Target, the photosystem I iron-sulfur center from Bacillota: MMAYEQKNNQPYTVRVYEQGCKECGYCIKVCPRNVFVQANYFNDKGYRPVQVKFPEKCIGCRRCFFACPDFSIDVKQGGKDSL

Starting antibody Fv, numbered sequentially along each chain: VH: QVQLVQSGAEVKKPGASVKVSCKASGYTSTFYFIHWVRQAPGQGLEWMGETFAGTGRATYNEKFKGKATMTRDTSTSTAYMELSSLRSEDTAVYYCTIEIIGNPEETYWGQGTLVTVSS VL: DIVMTQTPLSLSVTPGQPASISCRSSQSLENSDDGYNLEWYLQKPGQSPKLLIYKGSNRASGVPDRFSGSGSGTDFTLKISRVEAEDVGVYYCFQSYDLPYTFGQGTKLEIK

Predicted starting complex, target first:
Amino acid sequence: MMAYEQKNNQPYTVRVYEQGCKECGYCIKVCPRNVFVQANYFNDKGYRPVQVKFPEKCIGCRRCFFACPDFSIDVKQGGKDSL
Amino acid sequence: QVQLVQSGAEVKKPGASVKVSCKASGYTSTFYFIHWVRQAPGQGLEWMGETFAGTGRATYNEKFKGKATMTRDTSTSTAYMELSSLRSEDTAVYYCTIEIIGNPEETYWGQGTLVTVSS
Amino acid sequence: DIVMTQTPLSLSVTPGQPASISCRSSQSLENSDDGYNLEWYLQKPGQSPKLLIYKGSNRASGVPDRFSGSGSGTDFTLKISRVEAEDVGVYYCFQSYDLPYTFGQGTKLEIK
């Protein structure tokens, strides 16, 4: 395998479980790089979930994961679990 | 208002451990980060890592992984940083500082804890 | 790691005169529409650091308007329009753009 990743340029994968999101806005508030925005649609429970708008800006700090009261965000480094 | 009070100065031998505490008062939410910053004698500031008070999960400066362990106790609103395998270059003042989410215009710092490591 | 380089490292100023401190980052700190992930701190003698400027140009609570932050990209400046005796201490810039977060080396400001 010739694939390699440099830490500074390595993308992170950020996933939102939209049906679990209750629109608290905490991930937006804690993100140092403004990765998230609020959706303009509603999930099945009537909340406007967050969306990953700028995944390329993620630095892997996992603040969003730490702060989500509904456990609806996960962050992985280059396809690896960041837990 | 918000006040951070740290544990007192410590003198340790090389190879020992130390646990510095940082008690937050005047703020009842757990929606904040506690950062740890060190300052060696006559030197500048160095960021060591942060703990989210709500979950106790920490993000470390890679330089301090394995050296520092950051924890917290929500019942007492106290953050802790333990330094293991102390060496003379770990001699520094260690500060805690609070980041209140949503209030970037305000920050509060503990008074600092001097840890001296000498043989 | 993002290297933060401050100039000058030491500054001696006559009271009432302006002062200017430069901070250069090894990469851009621009955070889209949310300013810059750049802060300025002052550590007065014998005290803990205190926030002066956040997001590159916003004054923290209780900071006098003689302090201002400016800059873009990799070049940032803290200005004091008229230095007072209480401004003595070491000034640090700090980036929260990429891990690990890093401080500049500090700029010591003294009164002539």

All structures and changes in binding reported here were computed, not measured.

## Variant 1

The edits were VH F33N, T55S and A58E. VH Phe33 had packed on target Val30 and Arg63, while VH Thr55 and Ala58 only grazed target Phe66. As I read the prediction, the set was a large loss for binding. No reliable pose emerged. Losing the aromatic ring was a plausible cause, though the edits could not be separated.

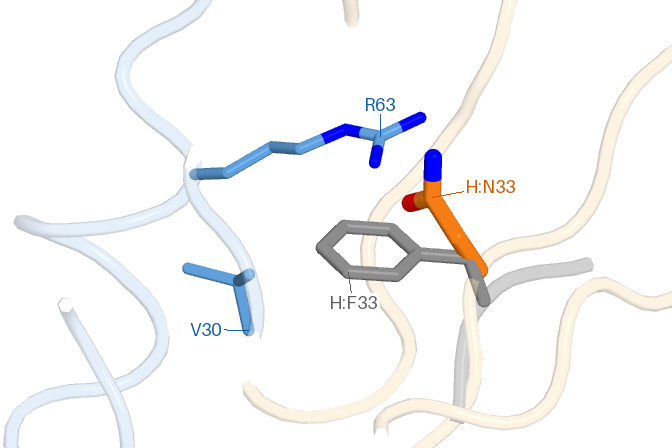
VH F33N near target Val30 and Arg63, with the old side chain gray, the new one orange and target residues blue. Each close-up shows one of several predicted models, with close polar atoms joined by dashes; the text counts only contacts that most of the models share.

## Variant 2

VH F33Y and R57F were combined with VL Y97A. VH Phe33 had rested on target Val30 and Arg63, and VH Arg57 on target Phe65 and Phe66. VL Tyr97 had packed and hydrogen-bonded with target Arg33. Predicted binding went down sharply. The complex could not be placed with confidence, perhaps partly because alanine left little to support target Arg33.

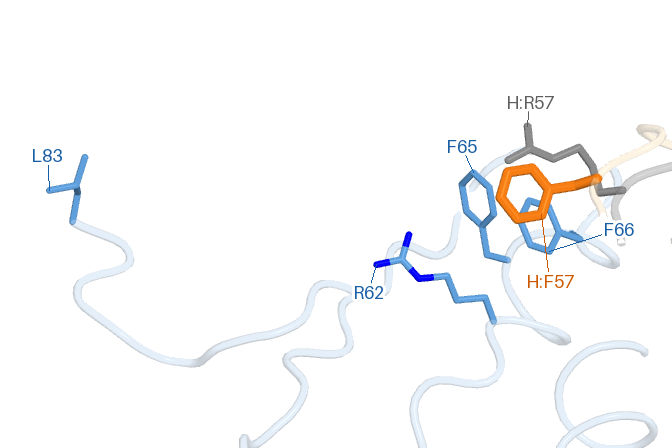
VH R57F near target Arg62, Phe65, Phe66 and Leu83.

## Variant 3

This variant carried VH F31L and F52N with VL Y101L. VH Phe31 had packed on target Tyr26, and VH Phe52 on target Phe66 and Ala67. VL Tyr101 had brushed target Pro32, Ile59, Cys61 and Arg63. With these edits, the modelled complex was far weaker. Its pose was uncertain; stripping aromatic surface from both VH loops may have been too costly.

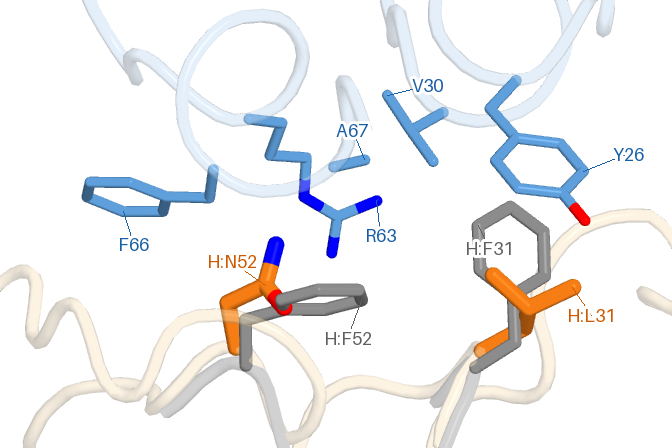
VH F31L and F52N laid onto the parent's pose, near target Tyr26, Val30, Arg63, Phe66 and Ala67.

## Variant 4

The edits were VH T55F, R57V and G102A. VH Thr55 had skimmed target Phe66, VH Arg57 had lain against target Phe65 and Phe66, and VH Gly102 had no lasting contact. On this prediction, the set made binding stronger, and it became the parent.

VH Phe55 packed on target Phe66 and Phe71, and VH Val57 kept the Phe66 contact. VH Ala102 packed on target Tyr26 and made a backbone hydrogen bond to target Lys29. VH Phe31 and Ile101 also gained packing. The added nonpolar contact probably outweighed the hydrogen bonds lost at VH Thr59, VL Asn31 and VL Asn37.

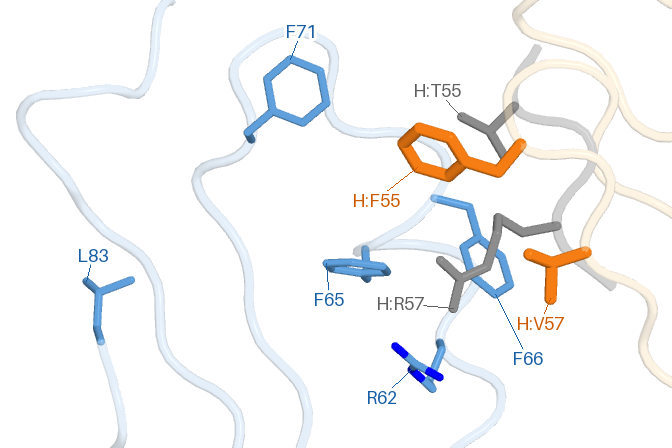
VH R57V and T55F near target Arg62, Phe65, Phe66, Phe71 and Leu83.

## Variant 5

VH F33I and A102P came with VL L99Q. In the parent, VH Phe33 had packed on target Arg63, VH Ala102 had engaged target Tyr26 and Lys29, and VL Leu99 had covered target Ile59 and Cys61. Introduced together, the edits impaired predicted binding.

The pose changed: VH Ile33 had no stable contact and VL Gln99 met target Pro32. VH Pro102 kept its packing but lost the hydrogen bond to target Lys29, possibly because proline constrained the loop.

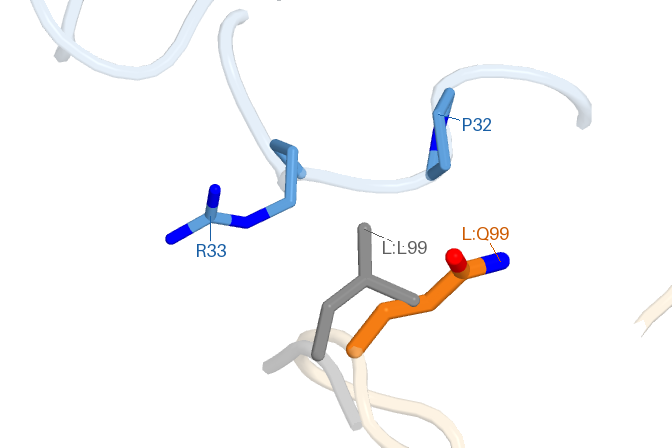
VL L99Q near target Pro32 and Arg33, with the parent laid onto the new pose.

## Variant 6

VL N31D was tested alone in CDR-L1. The asparagine had hydrogen-bonded to the backbone of target Pro32 and packed on target Arg33 and Asn34. By my reading, this was a predicted loss for binding.

The aspartate only grazed target Asn34, although VL Asn37 regained its bond to target Pro32. An amide can donate a hydrogen bond to a backbone carbonyl and a carboxylate cannot, which likely explained the loss.

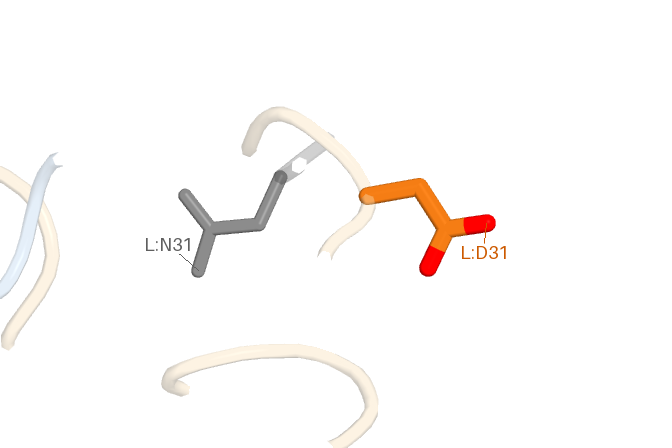
VL N31D with the parent laid onto the new pose and no target residue close enough to draw.

## Variant 7

VL Y101T replaced a CDR-L3 tyrosine that had only marginal contact with target Pro32 and Arg63. Computed binding went up, and the edit was carried forward.

The threonine made no persistent contact itself. VL Asn37 recovered its hydrogen bond to the target Pro32 backbone, and VL Tyr97 traded a side-chain hydrogen bond to target Arg33 for a backbone one. The benefit seemed indirect, perhaps from giving neighboring residues room to settle.

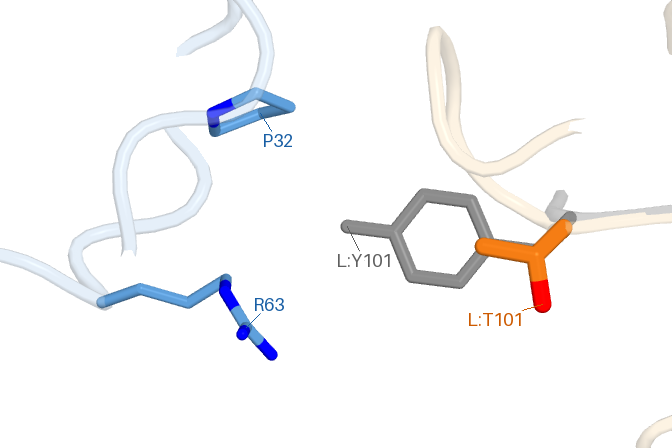
VL Y101T near target Pro32 and Arg63.

## Variant 8

The edits were VH V57E, I101L and A102G. VH Val57 had touched target Phe66, VH Ile101 target Tyr26, Val30 and Ala67, and VH Ala102 target Tyr26 and Lys29. Once they were introduced, the modelled complex was weaker.

VH Leu101 kept the same partners, and VH Glu57 formed a salt bridge with target Arg62. That apparently did not repay the packing lost at VH 57 and 102, or the missing hydrogen bond to target Lys29.

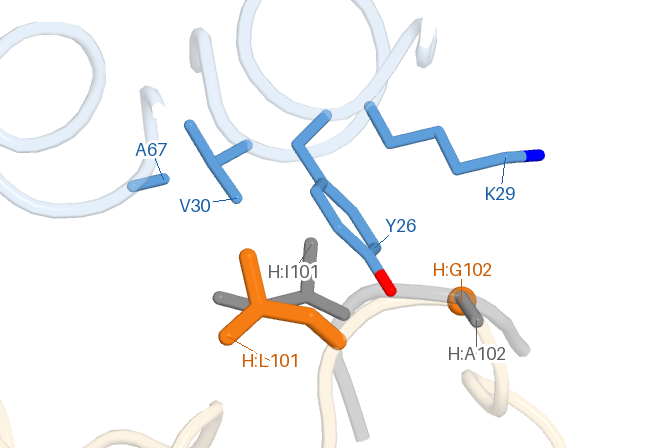
VH I101L and A102G near target Tyr26, Lys29, Val30 and Ala67.

## Variant 9

VH E99W and A102V were joined by VL N31V. VH Glu99 had formed a salt bridge with target Arg63, VH Ala102 had met target Tyr26 and Lys29, and VL Asn31 had lain along target Pro32 to Asn34. According to the prediction, the set weakened binding.

VH Val102 preserved its contacts. VH Trp99 packed on target Val30 and Arg63, while VL Val31 touched only target Asn34. Nonpolar contact seemed a poor substitute for the salt bridge and backbone hydrogen bond.

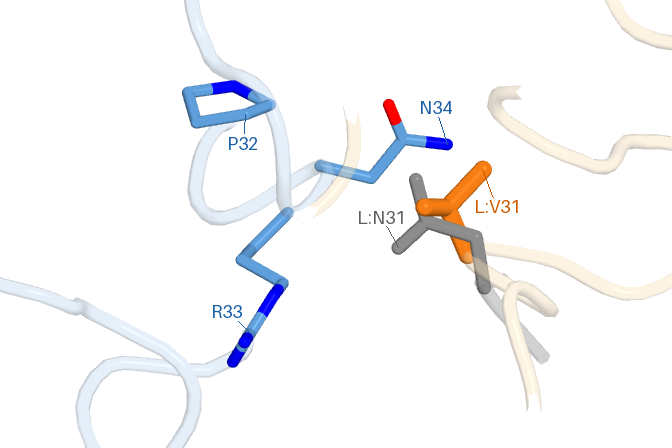
VL N31V near target Pro32, Arg33 and Asn34.

## Variant 10

This variant combined VH F55M and I101G with VL N37V. VH Phe55 had packed on target Phe66 and Phe71, and VH Ile101 on target Tyr26, Val30 and Ala67. VL Asn37 had bonded to the target Pro32 backbone. In this binder, the edits severely impaired predicted binding. No dependable pose was found. Glycine presumably left a hydrophobic gap, and valine lacked a side-chain donor.

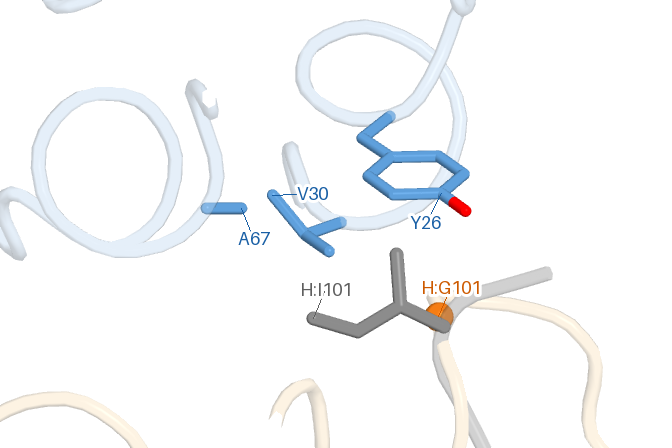
VH I101G laid onto the parent's pose, near target Tyr26, Val30 and Ala67.

## Variant 11

The edits were VH F31L, F33Q and E99I. VH Phe31 had covered target Tyr26, Ala67 and Pro69, while VH Phe33 and Glu99 had both held target Arg63. As I saw it, the set was a large predicted loss.

The pose shifted. VH Leu31 reached only target Tyr26, VH Gln33 moved to target Val30, and VH Ile99 made no stable contact. Taking both a ring and a countercharge from target Arg63 probably unsettled the interface.

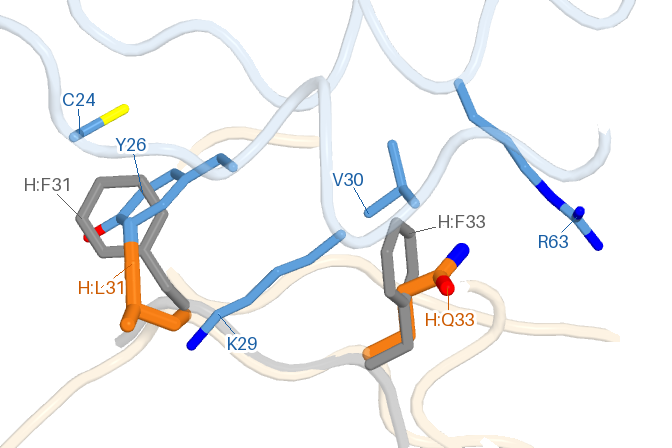
VH F31L and F33Q near target Cys24, Tyr26, Lys29, Val30 and Arg63, with the parent laid onto the new pose.

## Variant 12

VH F31W and F55Y came with VL D98N. VH Phe31 had packed on target Tyr26, Ala67 and Pro69, and VH Phe55 on target Phe66 and Phe71. VL Asp98 had formed a salt bridge with target Arg33. Predicted binding rose, making this the parent.

VH Trp31 kept its packing and added a hydrogen bond to the target Ala67 backbone, something an indole NH allows and phenylalanine does not. VH Tyr55 retained only target Phe66. VL Asn98 hydrogen-bonded to target Arg33, and VL Asn31 gained a backbone bond to target Asn34. The new bonds may have driven the gain, but no edit was isolated.

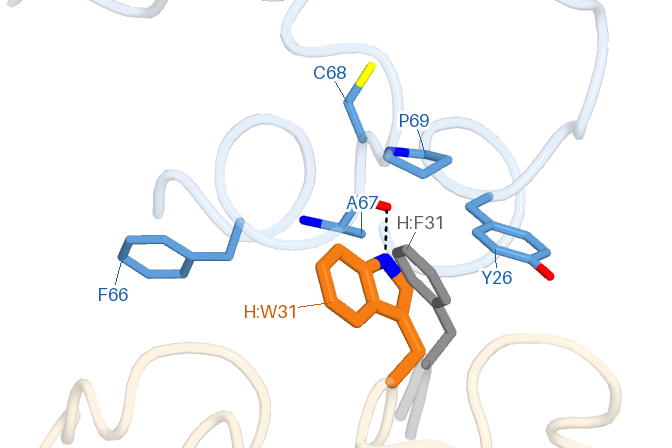
VH F31W near target Tyr26, Phe66, Ala67, Cys68 and Pro69.

## Variant 13

The edits were VH Y55M with VL N31H and Y97D. VH Tyr55 had packed on target Phe66, VL Asn31 had bound target Pro32 to Asn34, and VL Tyr97 had lain against target Arg33. With them in place, the computed complex was weaker.

VH Met55 packed on target Phe65 and Phe66. VL Asp97 and Glu30 gained salt bridges to target Arg33, but VL His31 hardly reached the target and VL Asn98 lost its bond. Charge pairing apparently could not replace the close polar fit.

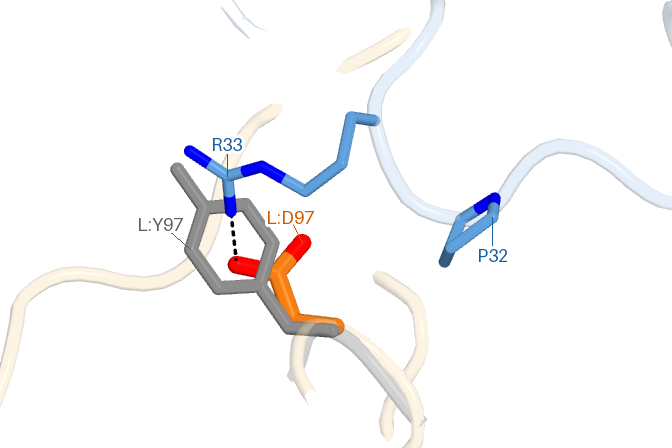
VL Y97D near target Pro32 and Arg33.

## Variant 14

VH F52I was combined with VL S32K and Y97F. VH Phe52 had packed on target Phe66, VL Ser32 had brushed target Asn34, Phe54 and Lys57, and VL Tyr97 had engaged target Arg33. On this prediction, binding became much weaker.

VH Ile52 and VL Phe97 kept their partners, and VL Lys32 packed on target Phe54 and Lys57. The contacts did not explain so large a drop, though repulsion between the lysines may have contributed.

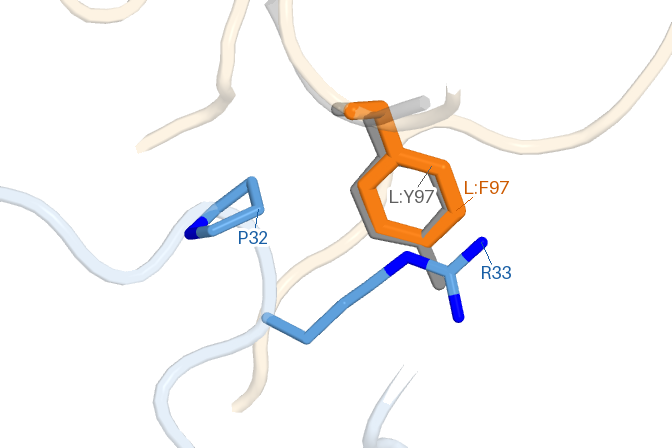
VL Y97F near target Pro32 and Arg33.

## Variant 15

The edits were VH W31M and Y55V with VL Y97W. VH Trp31 had engaged target Tyr26, Ala67 and Pro69, VH Tyr55 target Phe66, and VL Tyr97 target Arg33. Together, the edits impaired modelled binding.

VH Met31 lost target Pro69 and the hydrogen bond to target Ala67, while VH Val55 fell out of steady contact. VL Trp97 still held target Arg33, but VL Asn31 lost its hydrogen bonds. Both the smaller VH side chains and the disturbed VL loop could have mattered.

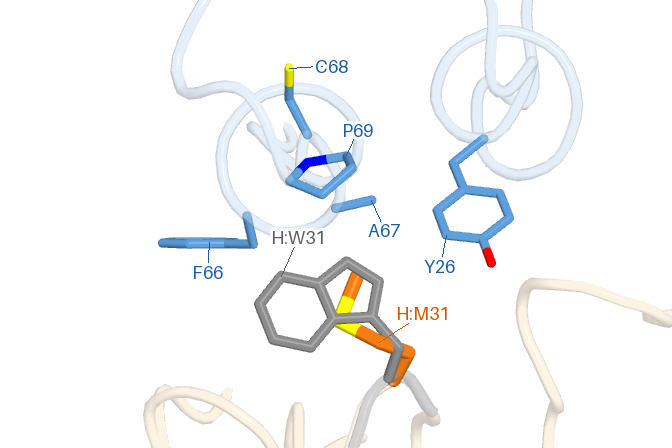
VH W31M near target Tyr26, Phe66, Ala67, Cys68 and Pro69.

## Variant 16

VH F33M came with VL N98V and L99N. VH Phe33 had packed on target Arg63, VL Asn98 had hydrogen-bonded to target Arg33, and VL Leu99 had skimmed target Ile59 and Cys61. I read the prediction as a large loss for binding. The pose was unresolved, possibly because both target arginines lost a partner at once.

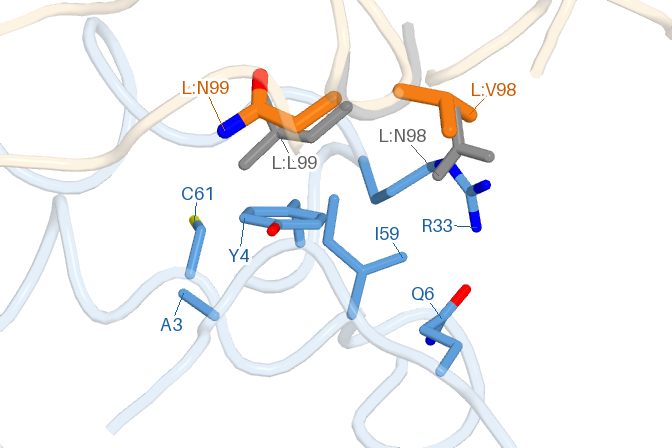
VL N98V and L99N laid onto the parent's pose, near target Ala3, Tyr4, Gln6, Arg33, Ile59 and Cys61.

## Variant 17

VH F52W was tested alone, enlarging a CDR-H2 ring that had packed on target Phe66. Computed binding fell steeply.

The tryptophan packed on target Phe66 and Ala67 and hydrogen-bonded to the Phe66 backbone, while VH Ala102 lost its packing on target Tyr26. These contacts hardly accounted for the result. The bulkier ring may have strained the fit.

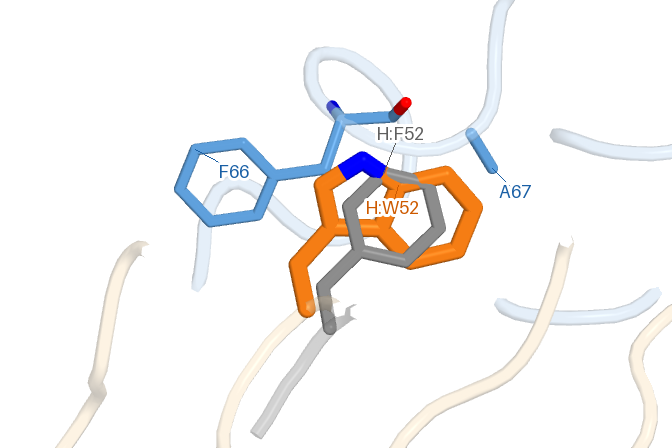
VH F52W near target Phe66 and Ala67.

## Variant 18

The edits were VL S32A, N37S and S96E. VL Ser32 had grazed target Asn34, Phe54 and Lys57. VL Asn37 had bonded to the target Pro32 backbone, and VL Ser96 had lightly touched that proline. When they were introduced, the predicted complex was weaker.

VL Ala32 packed on target Phe54, VL Ser37 kept the hydrogen bond, and VL Glu96 stayed marginal. VL Asn31 lost its backbone bond to target Asn34, but VL Asp33 and Tyr97 gained hydrogen bonds, so the cause remained unclear.

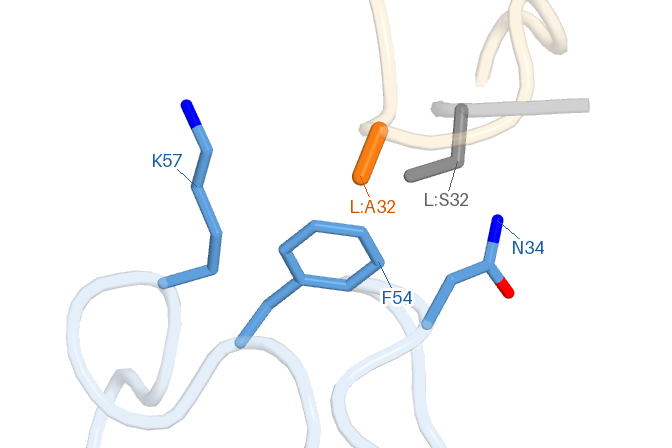
VL S32A near target Asn34, Phe54 and Lys57.

## Final design

The best design was variant 12: VH: QVQLVQSGAEVKKPGASVKVSCKASGYTSTWYFIHWVRQAPGQGLEWMGETFAGYGVATYNEKFKGKATMTRDTSTSTAYMELSSLRSEDTAVYYCTIEIIANPEETYWGQGTLVTVSS VL: DIVMTQTPLSLSVTPGQPASISCRSSQSLENSDDGYNLEWYLQKPGQSPKLLIYKGSNRASGVPDRFSGSGSGTDFTLKISRVEAEDVGVYYCFQSYNLPTTFGQGTKLEIK

It carried VH F31W, T55Y, R57V and G102A with VL D98N and Y101T. Its interface was modelled confidently, and its predicted binding was far better than that of the starting Fv.

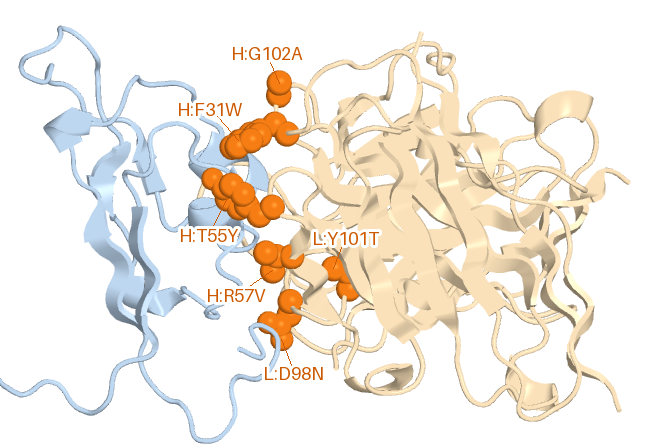
The final complex, with the target pale blue, the binder pale orange and side chains that differ from the start as orange spheres.

## What the predictions favored

On the target's helical surface, the predictions favored aromatic and aliphatic VH side chains. Trp31, Ile101 and Ala102 covered the patch around target Tyr26, while Phe52, an aromatic at 55 and Val57 surrounded target Phe66. Target Arg63 was best served by VH Phe33 with salt bridges from VH Glu50 and Glu99. Every variant that replaced VH Phe33 or Glu99 fared worse, though always alongside other edits.

The target's Pro32 to Asn34 loop favored neutral polar VL partners: Asn31, Asn37 and Asn98, with Tyr97 against target Arg33 and a small threonine at VL 101.

The clearest things to avoid, each tested alone, were aspartate at VL 31 and tryptophan at VH 52. More tentatively, the predictions argued against shrinking the VH aromatics, or giving up packing and backbone hydrogen bonds for new salt bridges.